The target is a DUF1878 family protein from Bacillaceae.

Target sequence: MNEFEKRLDKLEYHQQLILRMIGDTEMQLYYLIIDKNLSRKETEELLNLCDNLNKEIEKQKAEGYVTFNPLLIELKSKLIPSITPGELIQACLKQGVYISLMKELQKSL

Starting binder sequence: NGRRPTAAERRALIREFDRLERRFERLVERALPALRRFFRADGRERSAIRREILDLMAPGRRILRRLRAVLRRLNA

This is the structural model for those sequences.
């Protein structure tokens, strides 16, 4: 996808997200994506990171772990610089996604 | 695809793309505060703000169509 195609795809994606938000309340993760000017590709990378960490925290809980600081460190290391861990955690909890992960990471802030 | 644009025509198409992109981005910037109010609202207030956001975004569909047309000419 060339540079102009990527730019247009981002604008179309943000329109889609806005329209989704007015059809459902409390979608603050989508708001954060638009506010931070994330492209579709950047968003997919973020959601894959969150999904992978959410699966890992469920595994560690089943193994008896009770603290998860290494996962917070991994999130911080891989998170796009324009987004703080606190912003992401709050947005996901309000939208109701990756709840297991974000509840535990919130305790570590 | 139509005729390949000249260098001058290509430069004009790029300027038009940039202009339309900025117009769309300004619409989004105006929508964000309304979305924040939408999240807090309920009932009739929510419905009124939803309409406000839809009205704000209505020009956006036209801008995106024009951007697609400019892109097709750039790719000719």

All structures and binding effects described here are computed predictions, not experimental measurements.

## Variant 1

Glu25Asp, Phe38Arg and Leu74Tyr in the binder: no change in predicted binding. Arg38 still lies against target Ile22 and adds a hydrogen bond to its backbone, while Asp25, like the glutamate, only grazes target Leu11. Tyr74 trades target Phe4 for Met1, and binder Asn75 loses its hydrogen bonds to target Asn2 and Glu5. Gains and losses may cancel, and the starting design remains the current lead.

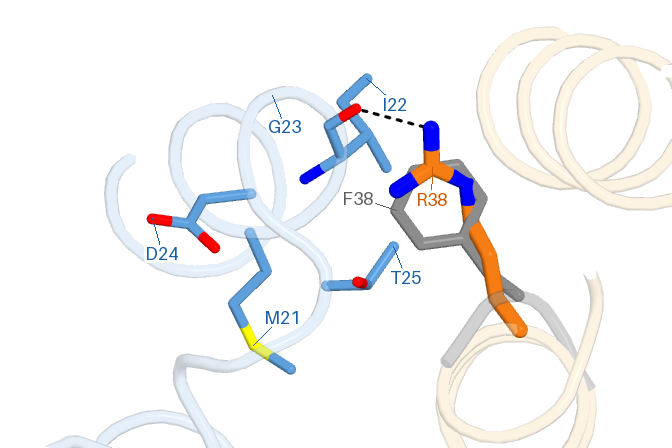
Phe38Arg beside target residues Met21 to Thr25, with the old side chain gray, the new one orange and the target's residues blue. Each close-up shows one of several predicted models, with close polar atoms joined by dashes; a bond that most other predictions lack is treated as absent in the text.

## Variant 2

For the Phe17Glu, Arg50Phe and Arg61His variant, the predicted verdict is a severely impaired binder. It cannot be placed reliably on the target, so only the old contacts offer clues. Binder Phe17 rests against target Phe4 and Arg7, Arg50 hydrogen-bonds to the backbone of target Ile22, and Arg61 skims target Gln15. Losing the ring or the hydrogen bond could be costly, but the effects cannot be separated.

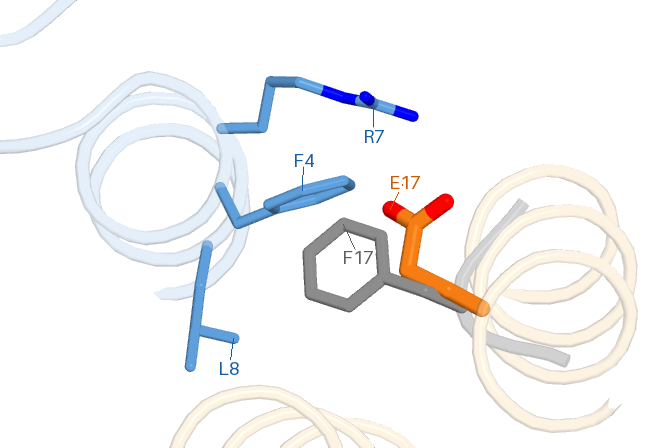
Phe17Glu, superimposed on the current lead's pose, near target Phe4, Arg7 and Leu8.

## Variant 3

Phe17Val on its own yields a looser binder in the prediction. In the binder's first helix, valine still reaches target Phe4 but loses target Arg7, and new contacts elsewhere do not compensate. A flat ring probably covers the long arginine side chain in a way that a short, branched group cannot.

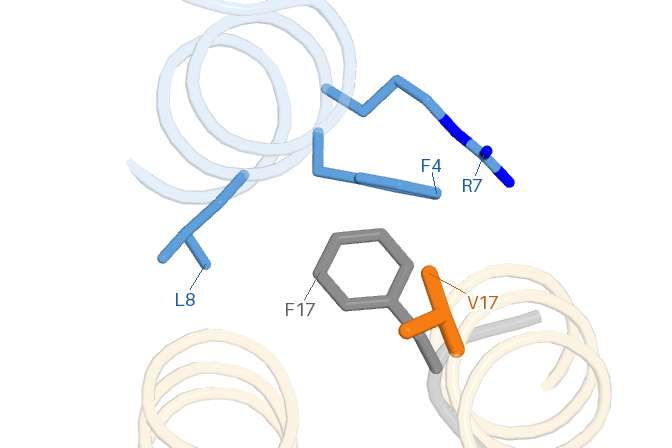
Phe17Val with target Phe4, Arg7 and Leu8.

## Variant 4

Arg10Trp: essentially the same computed binding. The arginine only brushes target Phe4, and the tryptophan finds no lasting partner. This early part of the first helix seems too peripheral for a large ring to help, and Arg10 stays.

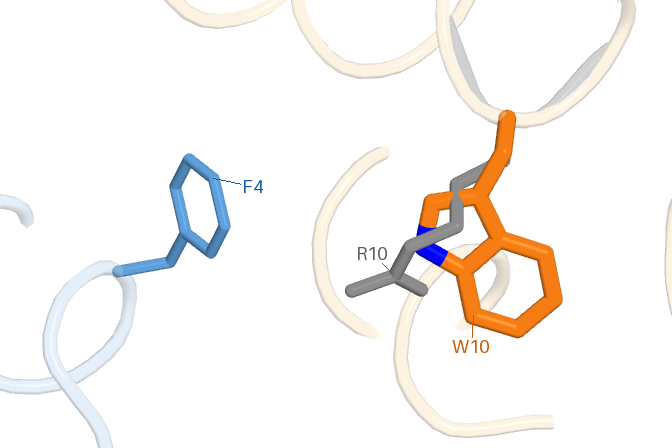
Arg10Trp and target Phe4.

## Variant 5

Next come Glu21Tyr, Phe38Tyr and Arg46Met, and the modelled verdict is an impaired binder. Tyr21 lies against target Arg7 and Leu11 and hydrogen-bonds to target Lys10, but the glutamate's salt bridge to Arg7 is gone. Tyr38 adds contact with target Thr25 and a hydrogen bond to the backbone of target Ile22, while Met46 preserves the arginine's contact with Thr25. The missing charge pair is the likeliest cost, though it is not tested alone.

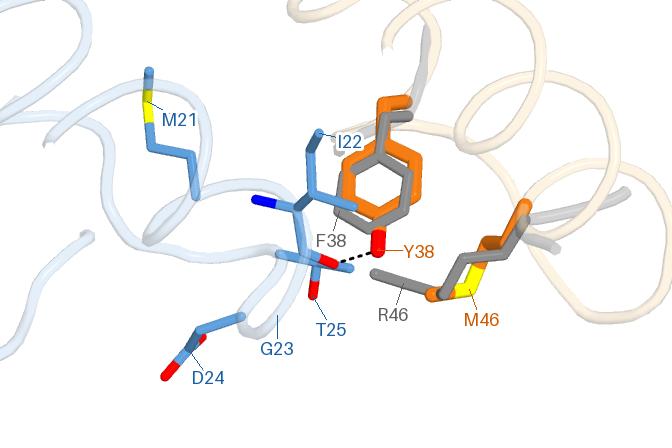
Phe38Tyr and Arg46Met beside target residues Met21 to Thr25.

## Variant 6

Leu32Ile, Leu35Met and Leu64Trp together are predicted to loosen binding. Ile32 largely gives up the leucine's hold on target Tyr31 and Ile34, although Met35 picks up Ile34. On the second helix, Trp64 exchanges target Leu11 and Gln15 for Leu8, and binder Arg68 loses both Leu8 and its salt bridge to target Glu12. All the new side chains are hydrophobic, so shape is the more plausible problem.

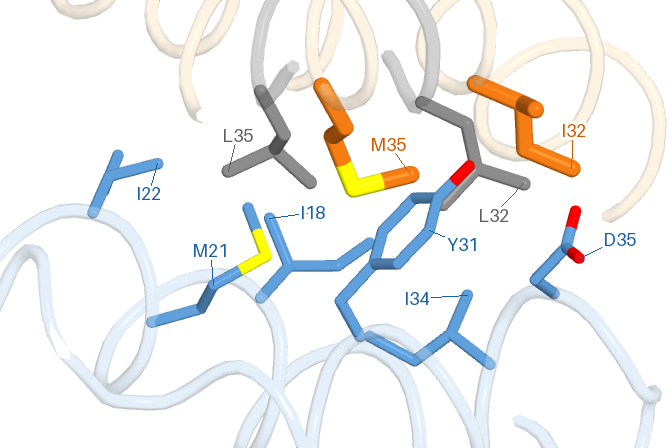
Leu35Met and Leu32Ile among target Ile18, Met21, Tyr31 and Ile34.

## Variant 7

Arg10Gly, Ile14Val and Leu67Ile: no appreciable shift in predicted binding. Val14 still meets target Phe4, Ile67 still meets target Leu8, and Gly10 has no persistent partner. Binder Asn75 loses its hydrogen bond to target Glu5. Positions 14 and 67 appear to tolerate modest reshaping of their hydrophobic side chains.

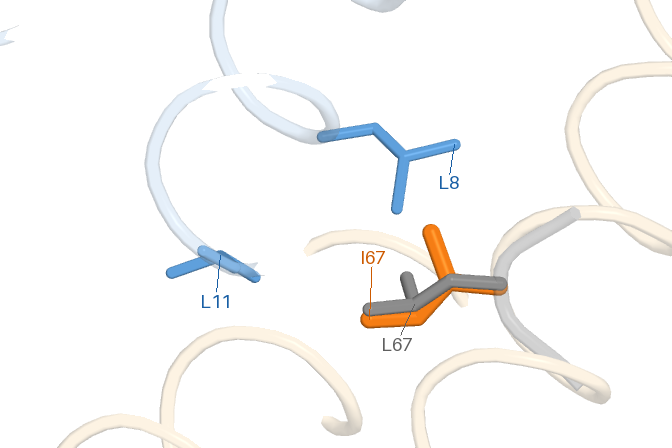
Leu67Ile with target Leu8 and Leu11.

## Variant 8

With Phe38Met, Leu64Lys and Leu71Asn, the computed verdict is an equivalent binder. Met38 keeps target Ile22 and adds Thr25, while Lys64 gives up target Leu11 but hydrogen-bonds to target Gln15. Asn71 retains only a light touch on target Phe4 and Glu5, and binder Phe39 loses target Met21. The new contacts may offset the lost hydrophobic packing. The starting design is still the current lead.

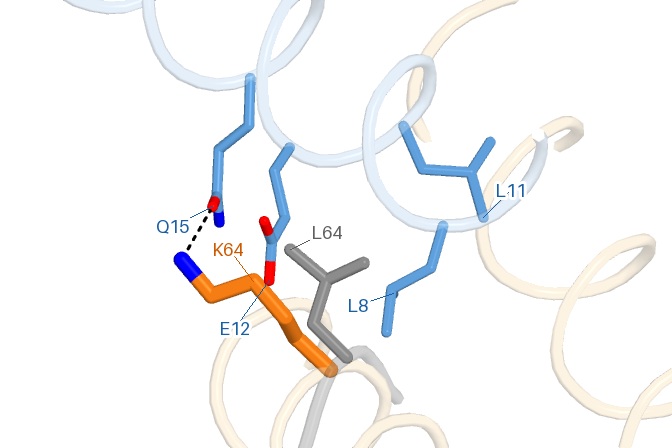
Leu64Lys facing target Leu8, Leu11, Glu12 and Gln15.

## Variant 9

Leu35Phe, Phe39Trp and Arg61Gln yield a binder predicted to be tighter. Near the end of the first helix, Phe35 keeps target Ile18, Met21 and Tyr31 and also reaches Ile22. Trp39 leaves target Met21 and spreads across Glu26, Met27, Gln28 and Tyr31, while binder Arg46 loses target Thr25. Gln61, like the arginine, hardly engages target Gln15.

The larger aromatics probably fill the space between the target's helices more fully, though neither is tested alone. All three changes enter the current lead.

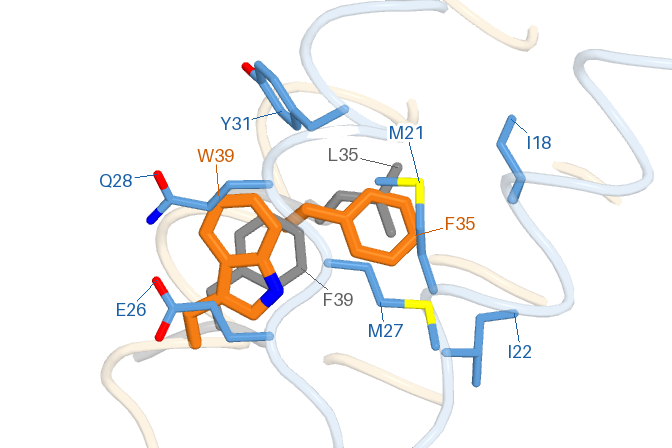
Phe39Trp and Leu35Phe with target Ile18, Met21, Ile22, Glu26, Met27, Gln28 and Tyr31.

## Variant 10

Phe17Trp: no change in modelled binding. Tryptophan keeps target Phe4 and Arg7 and adds Leu8. Taken with the valine result, this suggests that a ring spanning Phe4 and Arg7 is useful and that further bulk adds little. The binder keeps Phe17.

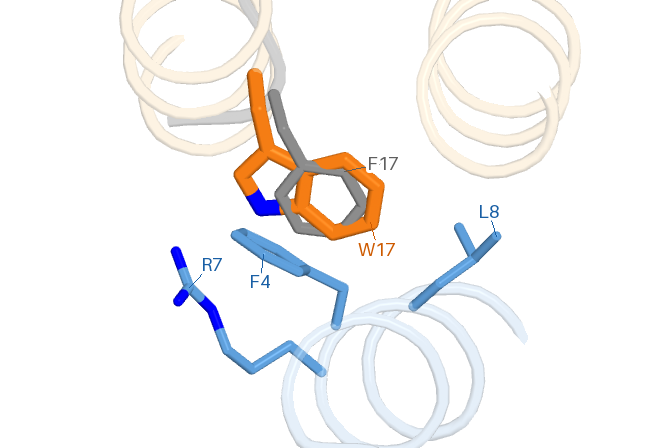
Phe17Trp beside target Phe4, Arg7 and Leu8.

## Variant 11

The Phe38Leu, Arg62Ala and Ala69Val variant comes out as an equivalent binder in the prediction. Leu38 only skims target Met21 and Ile22, and binder positions 62 and 69 have no regular partner before or after. The phenylalanine's contact with Ile22 therefore looks dispensable. None of these changes is kept.

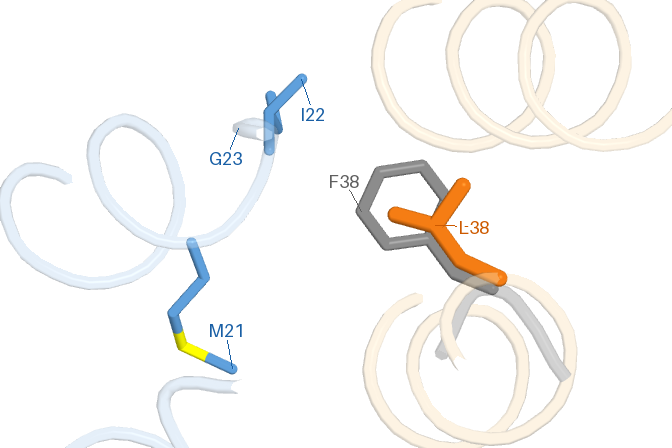
Phe38Leu near target Met21, Ile22 and Gly23.

## Variant 12

Phe38Ile, applied to the current lead, yields a much tighter predicted binder. Position 38 switches from target Ile22 to Thr25 in the adjoining loop. Binder Arg46 gains a salt bridge to target Glu26, while binder Trp39 releases Glu26 and Met27.

Isoleucine branches closer to the backbone than leucine and may seat this end of the binder differently against the loop. Touching Thr25 is unlikely to be the whole explanation, since Tyr38 and Met38 also do so in variants that bring no gain. Ile38 is carried forward.

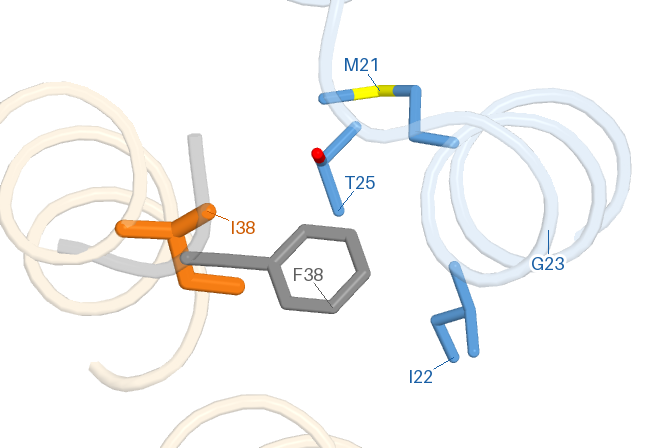
Phe38Ile with target Met21, Ile22, Gly23 and Thr25.

## Variant 13

Ile14Phe, Leu64Ile and Arg68Met: predicted binding stays level. Phe14 keeps target Phe4, and Ile64 exchanges target Gln15 for Leu8. Met68 lies against target Leu8 and Glu12 without the arginine's salt bridge, and binder Asn75 loses its hydrogen bond to target Asn2. Those polar links seem expendable here, unless the new packing compensates for them.

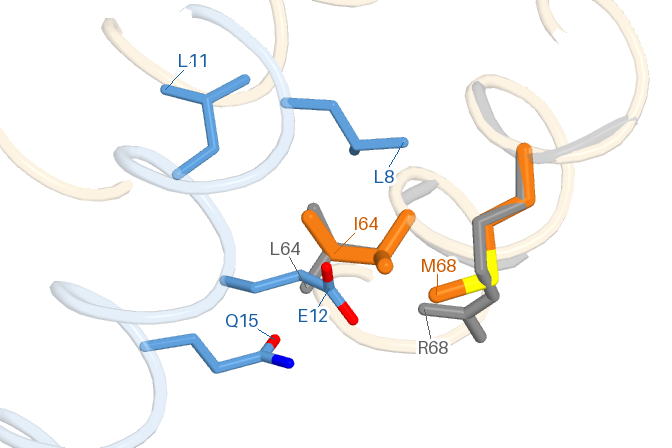
Leu64Ile and Arg68Met along target Leu8, Leu11, Glu12 and Gln15.

## Variant 14

For Phe17Ile, Glu21Arg and Arg68Gln, the computed verdict is a greatly impaired binder. Much of the disruption centres on target Arg7. Binder Ile17 no longer reaches it, Arg21 puts a positive charge beside it in place of a salt bridge, and binder Asp18 loses its own bridge to it. Gln68 keeps target Leu8 and hydrogen-bonds to target Glu12, which looks milder. Repulsion and lost pairing around Arg7 are the probable causes.

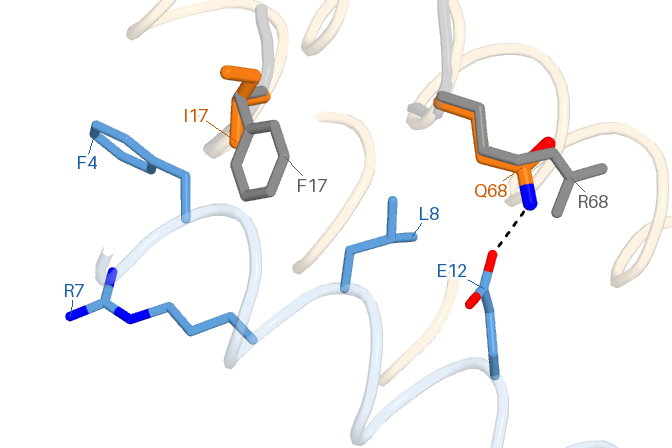
Arg68Gln and Phe17Ile with target Phe4, Arg7, Leu8 and Glu12.

## Variant 15

Arg36Met alone is predicted to yield a far looser binder. Methionine still rests against target Tyr31 but does not make the arginine's hydrogen bond to it. With no other change involved, the cost belongs to this first-helix position, and it suggests that the polar tip of arginine matters beyond simple packing.

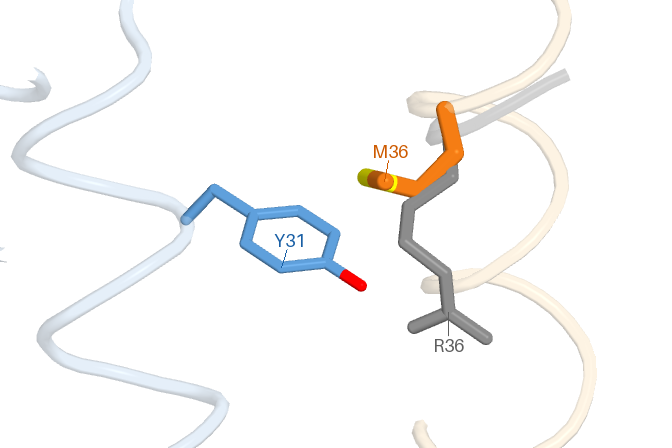
Arg36Met beside target Tyr31.

## Variant 16

Glu21Asn, Leu32Tyr and Gly60Ser: a much worse binder by prediction. Asn21 keeps target Leu11 but, being neutral, cannot form the salt bridge to target Arg7. Tyr32 loses target Asp35 and hydrogen-bonds to the backbone of target Ile34, while Ser60 hydrogen-bonds to target Gln15. Every variant that removes binder Glu21 fares worse, which points to its charge, although the other changes may contribute.

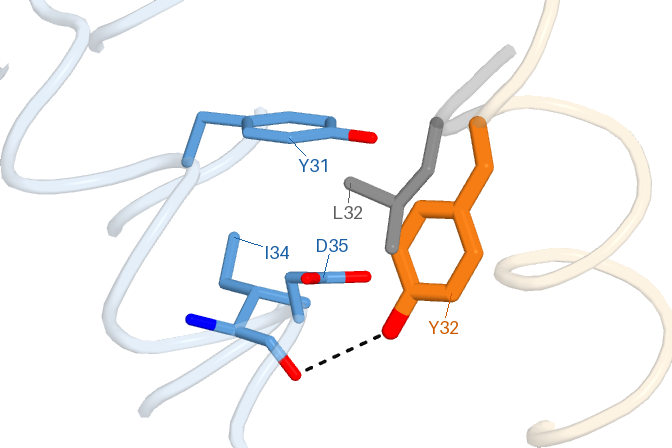
Leu32Tyr with target Tyr31, Ile34 and Asp35.

## Variant 17

With Ala31Ile, Pro33Ala and Met57Ala, the predicted verdict is an improved binder. Ile31 reaches target Ile18, which the alanine does not. Ala57 gives up the methionine's contact with Ile18, and its backbone hydrogen-bonds to target Gln15. Binder Phe35 trades target Ile18 for Thr25, and binder Leu71 gains target Leu8.

Position 33 stays off the interface, but replacing proline may make the first helix more regular. Either that or the repacking could explain the gain, and all three changes join the current lead.

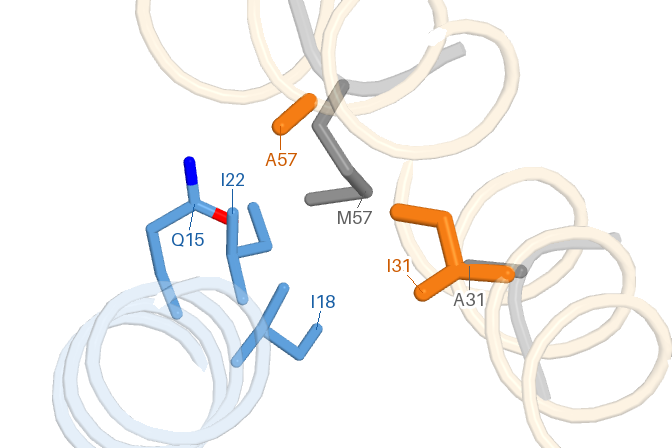
Met57Ala and Ala31Ile around target Gln15, Ile18 and Ile22.

## Variant 18

Ile38Tyr, Arg46Lys and Arg68Asn yield a binder predicted to match the current lead. Tyr38 keeps target Thr25, Lys46 loses the salt bridge to target Glu26, and Asn68 replaces the bridge to target Glu12 with a hydrogen bond. Binder Phe35, Arg50 and Ala57 also shed interactions. The contacts do not explain why this costs so little, and the result cautions against treating the Glu26 bridge as essential. These changes are not kept.

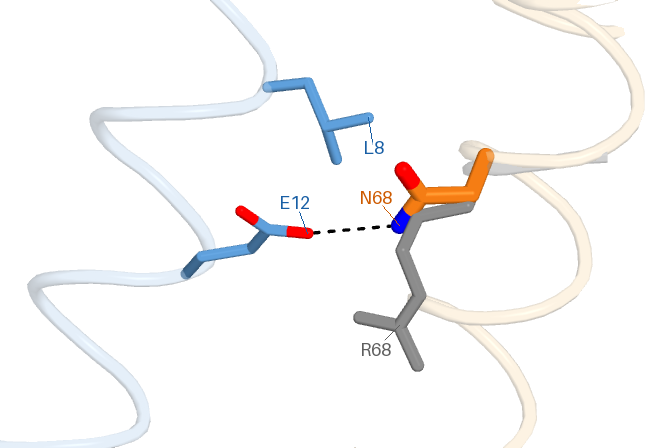
Arg68Asn with target Leu8 and Glu12.

## The resulting design

The best design overall is variant 17, which carries Ala31Ile, Pro33Ala, Leu35Phe, Phe38Ile, Phe39Trp, Met57Ala and Arg61Gln. It is predicted to bind far better than the starting design, with a confidently modelled interface.

Final binder sequence: NGRRPTAAERRALIREFDRLERRFERLVERILAAFRRIWRADGRERSAIRREILDLAAPGQRILRRLRAVLRRLNA

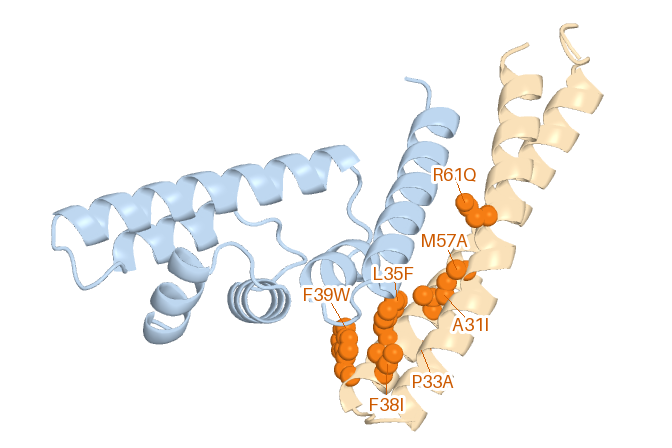
The whole final complex, with the target pale blue, the binder pale orange and the side chains that differ from the start as orange spheres.

## What this target wants

Around target Phe4 and Arg7, the predictions favor an aromatic ring at binder position 17, with the acidic Asp18 and Glu21 pairing with the arginine. At target Tyr31 they favor binder Arg36, which supplies both packing and a hydrogen bond.

From target Ile18 through the loop to Tyr31, they favor well-fitted hydrophobic side chains. The clearest case is binder Ile38, the only change to give a large gain alone, although tyrosine there holds level in one later combination. Binder Phe35 and Trp39 are favored as part of one group of changes, and Ile31, Ala33 and Ala57 as another. Binder Leu32 and Arg50 are prudent to keep, though they are only ever replaced alongside other residues.

Binder positions 14, 64, 67, 68, 71 and 74 contact the target's first helix but accept some substitution, and the salt bridge from position 68 appears optional. The predictions argue against a small aliphatic or acidic residue at 17, a neutral or positive residue at 21, and a side chain at 36 that cannot hydrogen-bond to target Tyr31.